# Substitutions in a minibinder against a VRR-NUC domain-containing protein

The target was a VRR-NUC domain-containing protein from an unclassified Rathayibacter.

Target sequence: MAAIQQVPNLTVAEYNLLRAKQTTEAGLQREVIARAELRRWMSYHTHDSRRSNPGYPDLHLVHPGAGLSLFLELKTHTGRVRPEQRTWIDALRATGHRAYLVRPLDLFEGTVDHLLDPRNAATWPGETA

Starting binder sequence: DSEEDDEKYRKTLIVLKKMLKRIESQPDSKSPISIQIMRNIRDFIAFLEQSILDREIERALRQ

This is the structural model for those sequences.
Amino acid sequence: MAAIQQVPNLTVAEYNLLRAKQTTEAGLQREVIARAELRRWMSYHTHDSRRSNPGYPDLHLVHPGAGLSLFLELKTHTGRVRPEQRTWIDALRATGHRAYLVRPLDLFEGTVDHLLDPRNAATWPGETA
Amino acid sequence: DSEEDDEKYRKTLIVLKKMLKRIESQPDSKSPISIQIMRNIRDFIAFLEQSILDREIERALRQ
């Protein structure tokens, strides 16, 4: 009931922000993976329970048809970016890899879909075969 | 499950192996950061190779 009648006069932007504040990291991950799979990406959740790899991006995505790779760090709406997370994103970018930080608002407002469209890889000029 | 999925796995392996070769050829390939990136890529490769093997075994057991 509440989800259907949630403040009937909200703008789209206000509704998306409300959804963003309620989105867990696990929920974000599941939705990003689902959208990636629809676009034919292969996904790998980078777990390091035994080797301690603090800050390494949560997801490594590969689009086999386009020969593309993408690293995503997932954060909740209010989650802080830890220094080691910034360091890894910067290091991946410095070595020519596509790496991005993703929050729920990026999901709801179209940034994730932009990143997952293999035709948009040309906007990452450091990526080569 | 299908030959289409098997092809997706094999093509993904090709992409990952190309990434490894490119990193190994860079001047900083022995830096701690590059070593960790390559290790994580090798973990992804191992995951895919195990997935392919598991699918082959499952198909053989259904025969």
């Amino acid at each position: 009931m509440a989800a259907i009648q949630q403040v009937p006069n909200l703008t789209v932007a206000e509704y998306n922000l409300l959804r963003a504040k309620q989105t867990t990291e696990a929920g974000l991950q599941r939705e990003v993976i689902a959208r990636a799979e629809l676009r034919r990406w292969m996904s790998y959740h980078t777990h390091d329970s035994r080797r301690s790899n603090p800050g390494y991006p949560d997801l490594h995505l590969v689009h086999p048809g386009a020969g593309l790779s993408l690293f995503l760090e997932l954060k909740t709406h209010t989650g802080r970016v830890r220094p080691e997370q910034r360091t890894w994103i910067d290091a991946l970018r410095a070595t020519g890899h596509r790496a991005y930080l993703v929050r729920p608002l990026d999901l709801f407002e179209g940034t994730v879909d932009h990143l997952l469209d293999p035709r948009n890889a040309a906007t990452w000029p450091g990526e080569t075969a | 499950d299908s030959e289409e999925d098997d092809e997706k796995y094999r093509k993904t392996l090709i992409v990952l192996k190309k990434m490894l070769k490119r990193i190994e050829s860079q001047p900083d390939s022995k830096s701690p950061i590059s070593i960790q990136i390559m290790r994580n890529i090798r973990d992804f490769i191992a995951f895919l190779e195990q997935s392919i093997l598991d699918r082959e075994i499952e198909r053989a057991l259904r025969q």

All structures and effects on binding described here were computed predictions, not measurements.

## L16->V and F47->L

The first candidate shortened a side chain on each binder helix: L16 on helix 1, which touched target V62, and F47 on helix 2, which lay against target Y44. The pair was expected to hurt badly, and the starting design was kept.

V16 and L47 reached the same partners, and binder M19 gained target H97, but binder F44 and L48 both lost target M42. The smaller side chains may have let the helices settle differently, loosening the fit nearby.

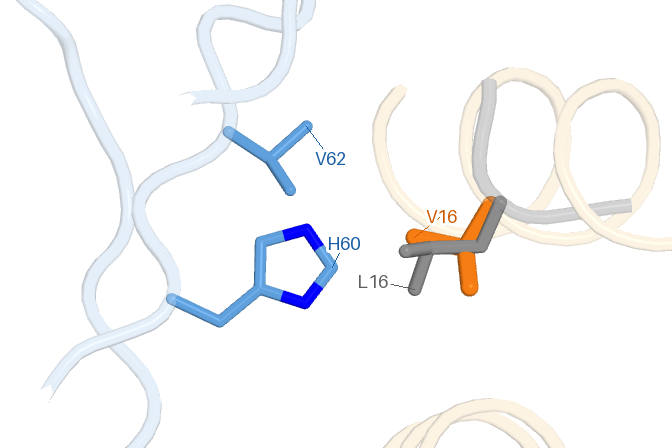
L16->V near target H60 and V62, with the old side chain gray, the new one orange and target residues blue. Each close-up shows one of several predicted models, with close polar atoms joined by dashes; only those that persist from model to model count as bonds in the text.

## D28->E and L48->F

Binder D28, in a loop, only grazed target T95, while L48 on helix 2 rested on target M42. Lengthening the acid and making the leucine aromatic was expected to do considerable harm, so neither substitution was retained.

The candidate could not be placed reliably on the target. Since the loop change preserved charge at a marginal contact, crowding by the rigid ring at position 48 seemed the likelier cause, though the two were not separated.

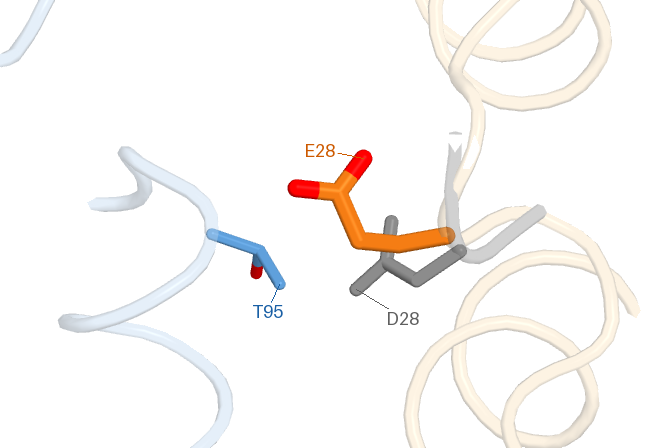
D28->E, overlaid on the earlier pose, beside target T95.

## R39->Q and F47->M

On binder helix 2, R39 had no consistent partner, and F47 leaned on target Y44. With glutamine and methionine in their places, predicted binding was essentially unchanged. The starting sequence remained the best design so far.

Q39 now touched target R51, and M47 kept the contact with target Y44. A flexible hydrophobic chain could apparently stand in for the ring at position 47, unless opposing effects of the two substitutions cancelled out.

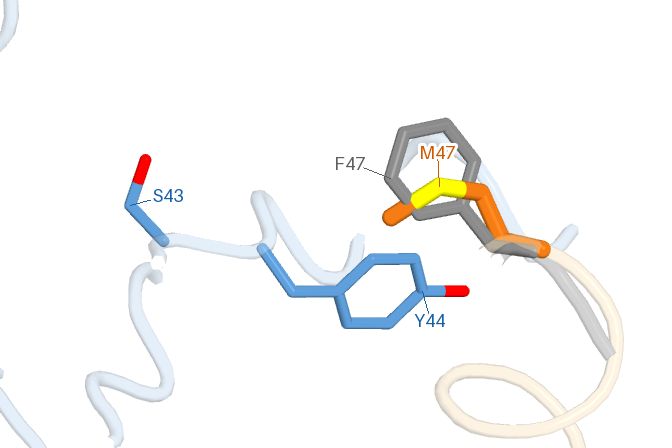
F47->M with target S43 and Y44.

## V15->T and N40->I

Binder V15 on helix 1 sat against target V62 and G67. Binder N40 on helix 2 hydrogen-bonded to target N53 and touched target Y56. Making the first more polar and the second hydrophobic was expected to hurt severely, and both were dropped.

No dependable binding arrangement emerged. Threonine resembles valine in shape but may have buried a hydroxyl without a partner, while the isoleucine side chain could not replace the hydrogen bond. Either might explain the loss.

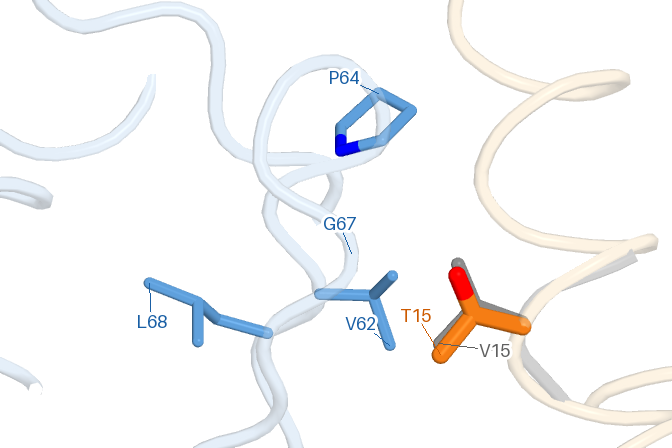
V15->T, superimposed on the earlier pose, among target V62, P64, G67 and L68.

## Q36->M and F44->L

Both substitutions fell on binder helix 2, where Q36 touched target W88 and the F44 ring nestled among target M42, Y44, H60 and V62. Together they were expected to hurt greatly and were discarded.

The model gave no trustworthy position for the binder. Leucine is hydrophobic but lacks phenylalanine's broad, flat face, so it probably left this central patch underfilled. The methionine's share of the result was unknown.

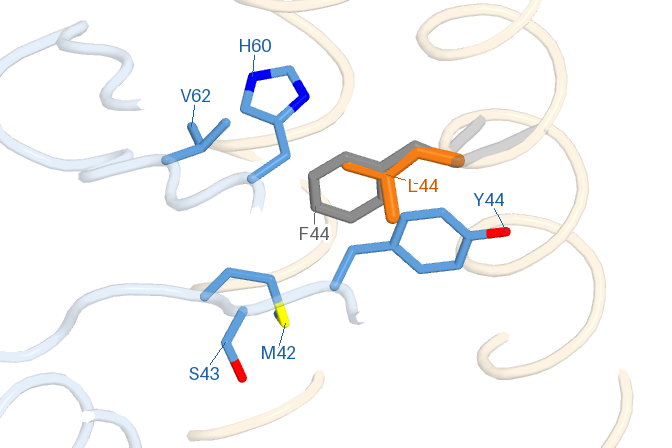
F44->L, laid onto the earlier pose, with target M42, Y44, H60 and V62.

## T12->S and Q36->I

Binder T12 on helix 1 contacted target M42 and V62, and binder Q36 met target W88. This candidate removed a methyl group from the first and made the second a branched hydrocarbon. The combination was expected to help, and it became the best design so far.

S12 kept target M42 but gave up V62, while I36 spread across target N53, Y56 and W88. Further along helix 2, binder D43 gained target Y44 and binder F44 gained target S43. Isoleucine plausibly suited the aromatic surface better than a polar amide and seated the helix more closely, although the smaller serine may also have allowed that adjustment.

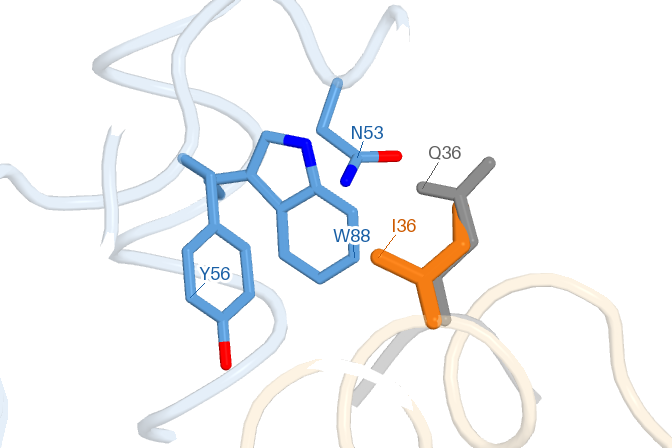
Q36->I with target N53, Y56 and W88.

## I37->Q and R39->N

In the updated binder, I37 lay against target W88 and L92. Binder R39 now hydrogen-bonded to target N53 and the backbone of target R51, and also rested against R51 despite their like charges. Replacing both with amides was expected to hurt substantially, so they stayed as they were.

The binder's placement became uncertain. Glutamine likely fitted poorly on a hydrophobic surface, and asparagine, while removing the charge repulsion, may have been too short to preserve arginine's hydrogen bonds.

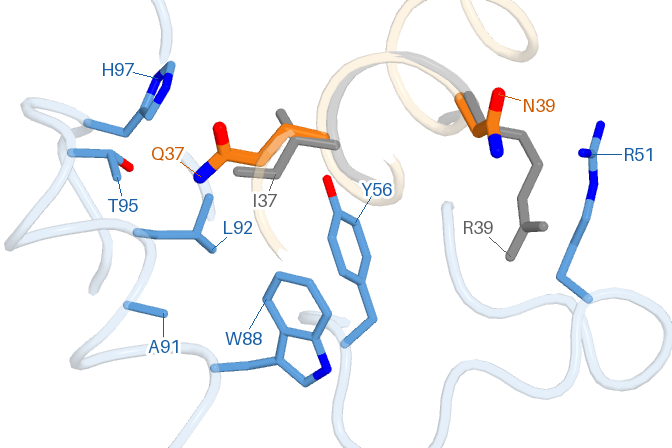
I37->Q and R39->N, overlaid on the earlier pose, near target R51, Y56, W88 and L92.

## L16->H and I36->V

Histidine replaced binder L16, which touched target V62, and valine replaced binder I36, which spanned target N53, Y56 and W88. Heavy damage to binding was expected, and the candidate was set aside.

No convincing complex was predicted. A polar ring may have been costly to bury against the target's valine, and the shorter side chain at position 36 may have covered less of the aromatic surface.

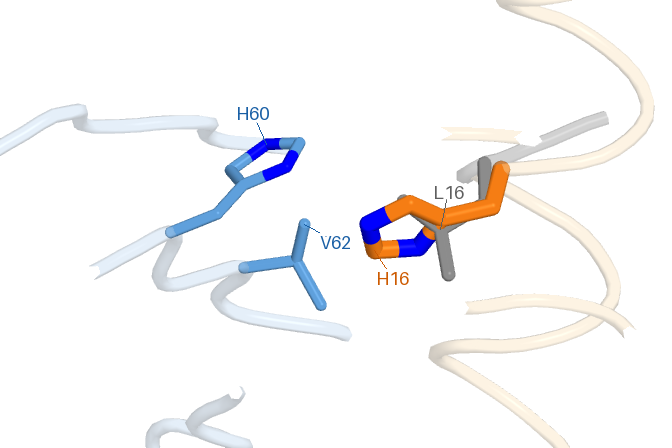
L16->H, placed on the earlier pose, beside target H60 and V62.

## D43->Q and F44->Y

Binder D43 touched target Y44 and formed a salt bridge with target R51. Its neighbor F44 was surrounded by target M42, S43, Y44, H60 and V62. Neutralizing the acid and adding a hydroxyl to the ring was expected to hurt sharply, and neither change was kept.

The prediction did not settle on a reliable binding mode. Glutamine cannot form a salt bridge, and the tyrosine hydroxyl may have lacked room or a hydrogen-bond partner. Which mattered more remained open.

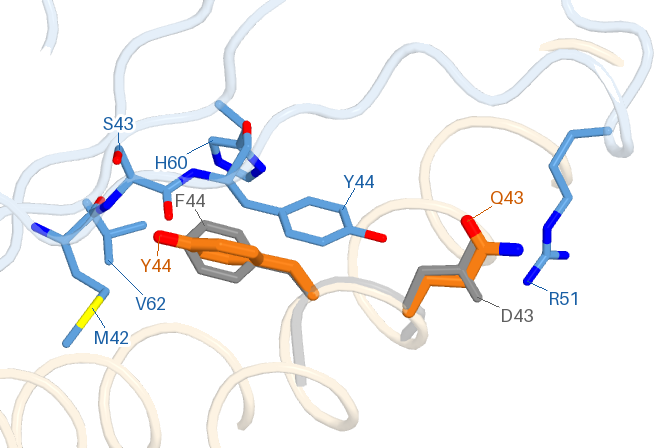
D43->Q and F44->Y, laid onto the earlier pose, with target M42, Y44, R51, H60 and V62.

## K8->R and F44->L

On helix 1, binder K8 ran alongside target R40 and M42 and hydrogen-bonded to the backbone of target W41. It became arginine, while binder F44, in the patch around target Y44 and H60, again became leucine. These substitutions were expected to hurt a great deal, leaving the best design so far unchanged.

The binder again lacked a credible placement. F44->L had now fared poorly with different companions, which strengthened the inference that the ring mattered without clearing the arginine.

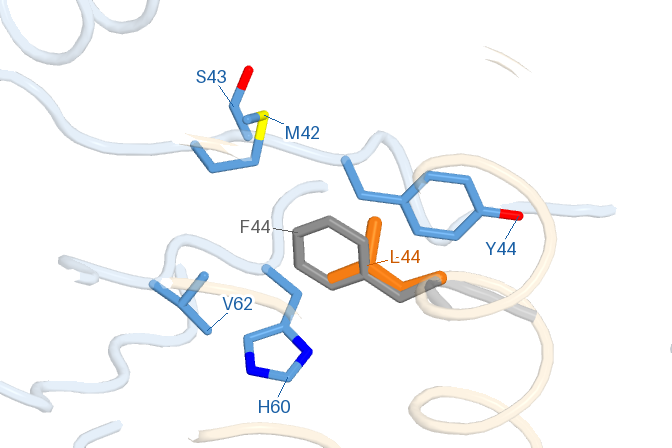
F44->L, superimposed on the earlier pose, among target M42, S43, Y44, H60 and V62.

## K8->F and F47->Y

This candidate exchanged binder K8, with its contacts to target R40 and M42 and its backbone hydrogen bond to target W41, for phenylalanine. It also added a hydroxyl to binder F47, beside target Y44. The substitutions were expected to help, and both were carried forward with S12 and I36.

F8 lost the hydrogen bond but lay across target R40, W41, M42 and P64, while Y47 stayed against target Y44. Broader nonpolar contact, along with removal of a positive charge near target R40, probably outweighed the lost bond. The contacts pointed toward position 8, but a contribution from the tyrosine could not be excluded.

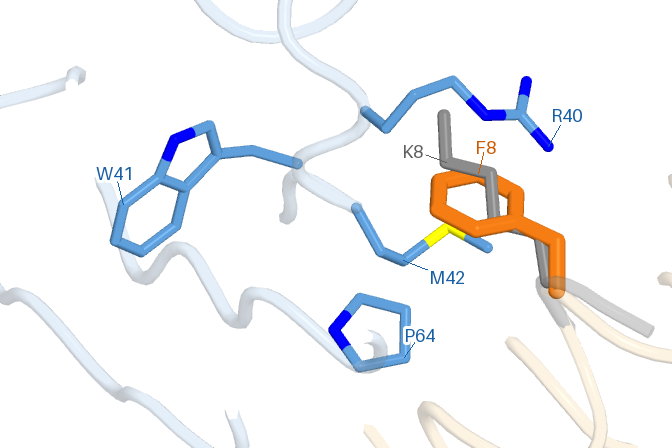
K8->F with target R40, W41, M42 and P64.

## I37->V and N40->F

On binder helix 2, I37 touched target W88 and L92, and N40 at this stage simply rested on target Y56. Trimming the first and enlarging the second was expected to hurt badly, and both were rejected.

The candidate had no well-defined position on the target. Phenylalanine may have been too bulky for the space beside target Y56, and valine may have left a gap. Since N40->I also appeared in a poor candidate, position 40 might favor a small polar residue.

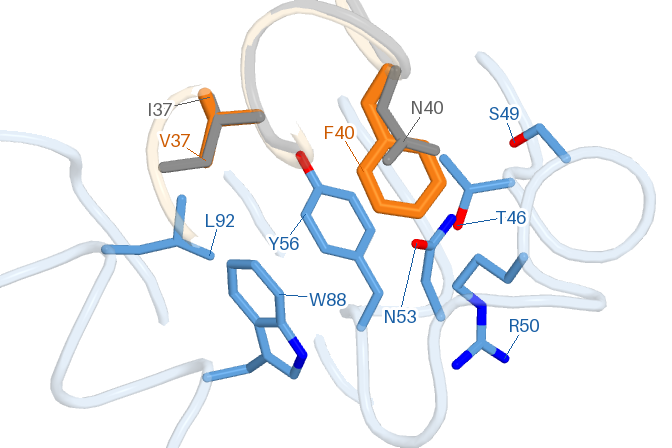
I37->V and N40->F, overlaid on the earlier pose, near target N53, Y56, W88 and L92.

## Y9->F and L48->F

Binder Y9 on helix 1 and L48 on helix 2 both contacted target M42. With phenylalanine at each position, binding was expected to suffer greatly, so the original residues were retained.

No reliable complex was available to explain why. The recurrence of L48->F suggested that a ring fitted poorly there, though the hydroxyl of binder Y9 may have had a role that its contacts did not reveal.

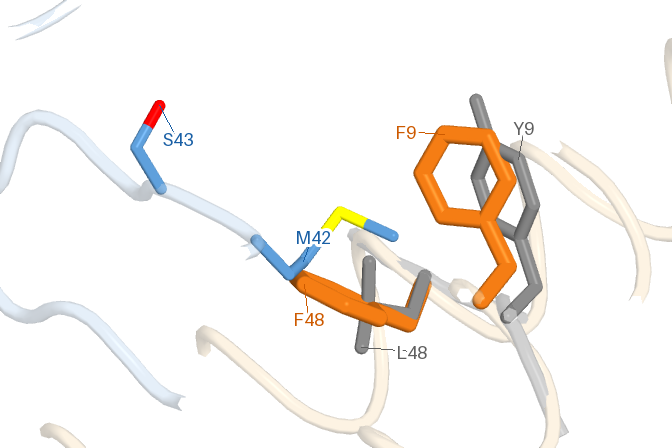
Y9->F and L48->F, placed on the earlier pose, beside target M42 and S43.

## F8->V and M19->A

Two large side chains on binder helix 1 were shortened: F8, which covered target R40, W41, M42 and P64, and M19, which reached target H60, S69 and F71. This was expected to hurt severely and was not carried forward.

Neither V8 nor A19 held a consistent contact, and the binder shifted. Binder S12, I37 and D43 lost target M42, W88 and Y44, respectively. One or both of the large residues probably acted as an anchor, whose removal disturbed both helices.

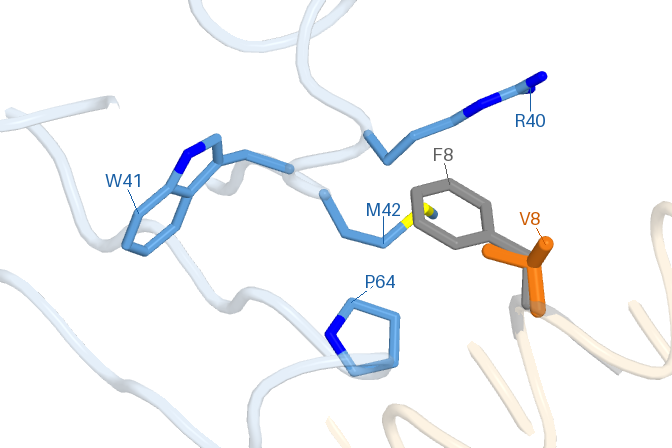
F8->V with target R40, W41, M42 and P64.

## D5->Q and S12->W

Near the start of helix 1, binder D5 only brushed target R40, while binder S12 sat against target M42. Glutamine and tryptophan at these positions were expected to do serious harm, and neither was adopted.

The binder could not be positioned with confidence. Position 12 had accommodated threonine and serine, both small, so the likeliest reading was that a bulky indole held the helix away from the target. Losing the acid near target R40 may have added to the cost.

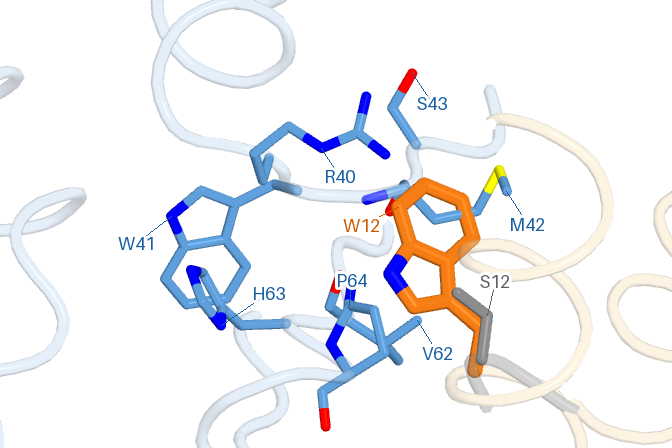
S12->W, laid onto the earlier pose, among target W41, M42, V62 and P64.

## L16->F and L48->M

Binder L16, against target V62, became aromatic, and binder L48, against target M42, became longer and unbranched. The pair was expected to hurt by a wide margin, so both leucines stayed.

The modelled binder adopted a different pose, with F16 touching target L17, K21 and H77, and M48 touching target T78. These new contacts were better read as a sign of a lost fit than as a gain. The ring at position 16 may have crowded the original site, though the methionine was not tested alone.

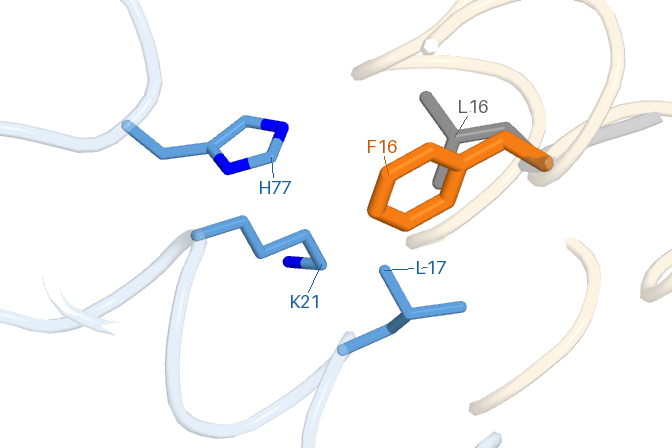
L16->F, with the old binder laid onto the new pose, near target L17, K21 and H77.

## I41->L and F44->L

Leucine replaced both binder I41, which skimmed target H60, and binder F44, which engaged target M42, S43, Y44, H60 and V62. Once more the changes were expected to hurt greatly, and the best design so far stood.

The binding arrangement was left unresolved. Every candidate carrying F44->L had ended this way, making loss of the ring the simplest shared explanation, even if altered branching at position 41 also mattered.

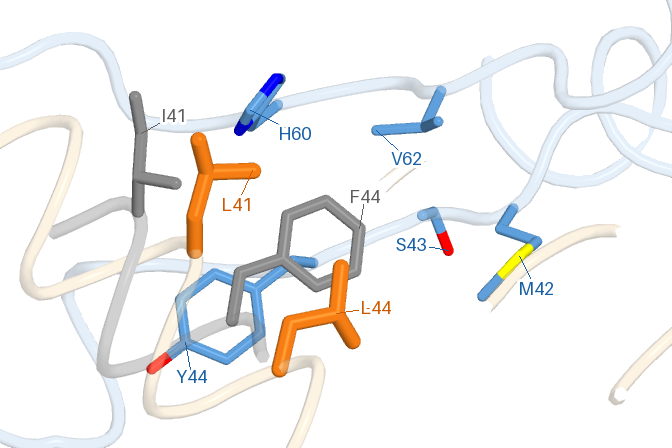
I41->L and F44->L with target M42, S43, Y44, H60 and V62.

## V15->A and L48->Y

Binder V15, lying on target V62 and G67, was cut to alanine, and binder L48, next to target M42, grew to tyrosine. Predicted binding was badly hurt, and both substitutions were dropped.

The model offered no dependable placement. Alanine probably left a gap under helix 1, while tyrosine, like phenylalanine before it, may have been too large and rigid for position 48.

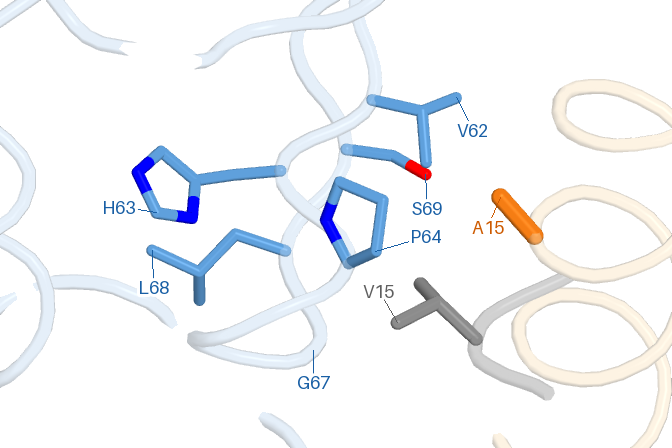
V15->A near target V62, P64, G67 and S69.

## The final design and what the target wants

The best design overall carried K8->F, T12->S, Q36->I and F47->Y. It was expected to bind better than the starting design, and its interface was predicted with confidence.

Final binder sequence: DSEEDDEFYRKSLIVLKKMLKRIESQPDSKSPISIIIMRNIRDFIAYLEQSILDREIERALRQ

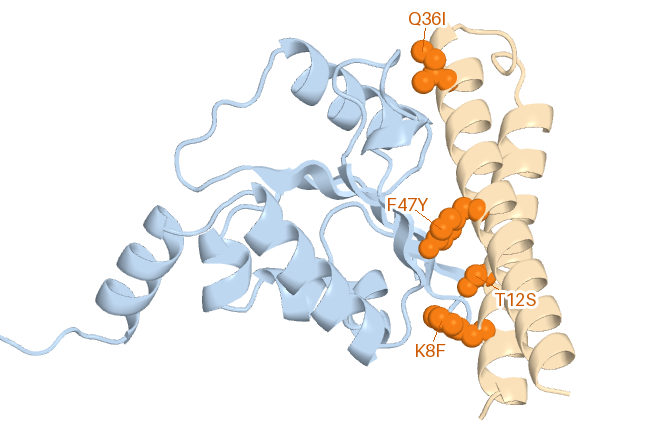
The whole final complex, with the target pale blue, the binder pale orange and side chains that differ from the start as orange spheres.

The predictions favored two helices presenting a mostly hydrophobic face of closely matched side chains. Because substitutions always came in pairs, the preferences at single positions remained inferences.

On binder helix 1, they favored an aromatic ring at position 8 over target R40, W41, M42 and P64, and a small residue at 12 beside target M42. Binder V15 and L16 supplied aliphatic contact with target V62, and the long M19 reached target H60, S69 and F71.

On binder helix 2, they favored isoleucines at 36 and 37 around target W88, a small polar residue at 40 beside target Y56, and phenylalanine at 44 among target M42, Y44, H60 and V62. Binder L48 joined Y9 in covering target M42. Binder position 47 appeared more permissive, with tyrosine, phenylalanine or methionine accommodated against target Y44.

The predictions disfavored candidates that shrank binder F8 and M19, replaced F44 with leucine or tyrosine, put rings at 12, 16, 40 or 48, or made 15, 16 or 37 smaller or more polar. Keeping a residue hydrophobic was often not enough: its size and shape also appeared to matter.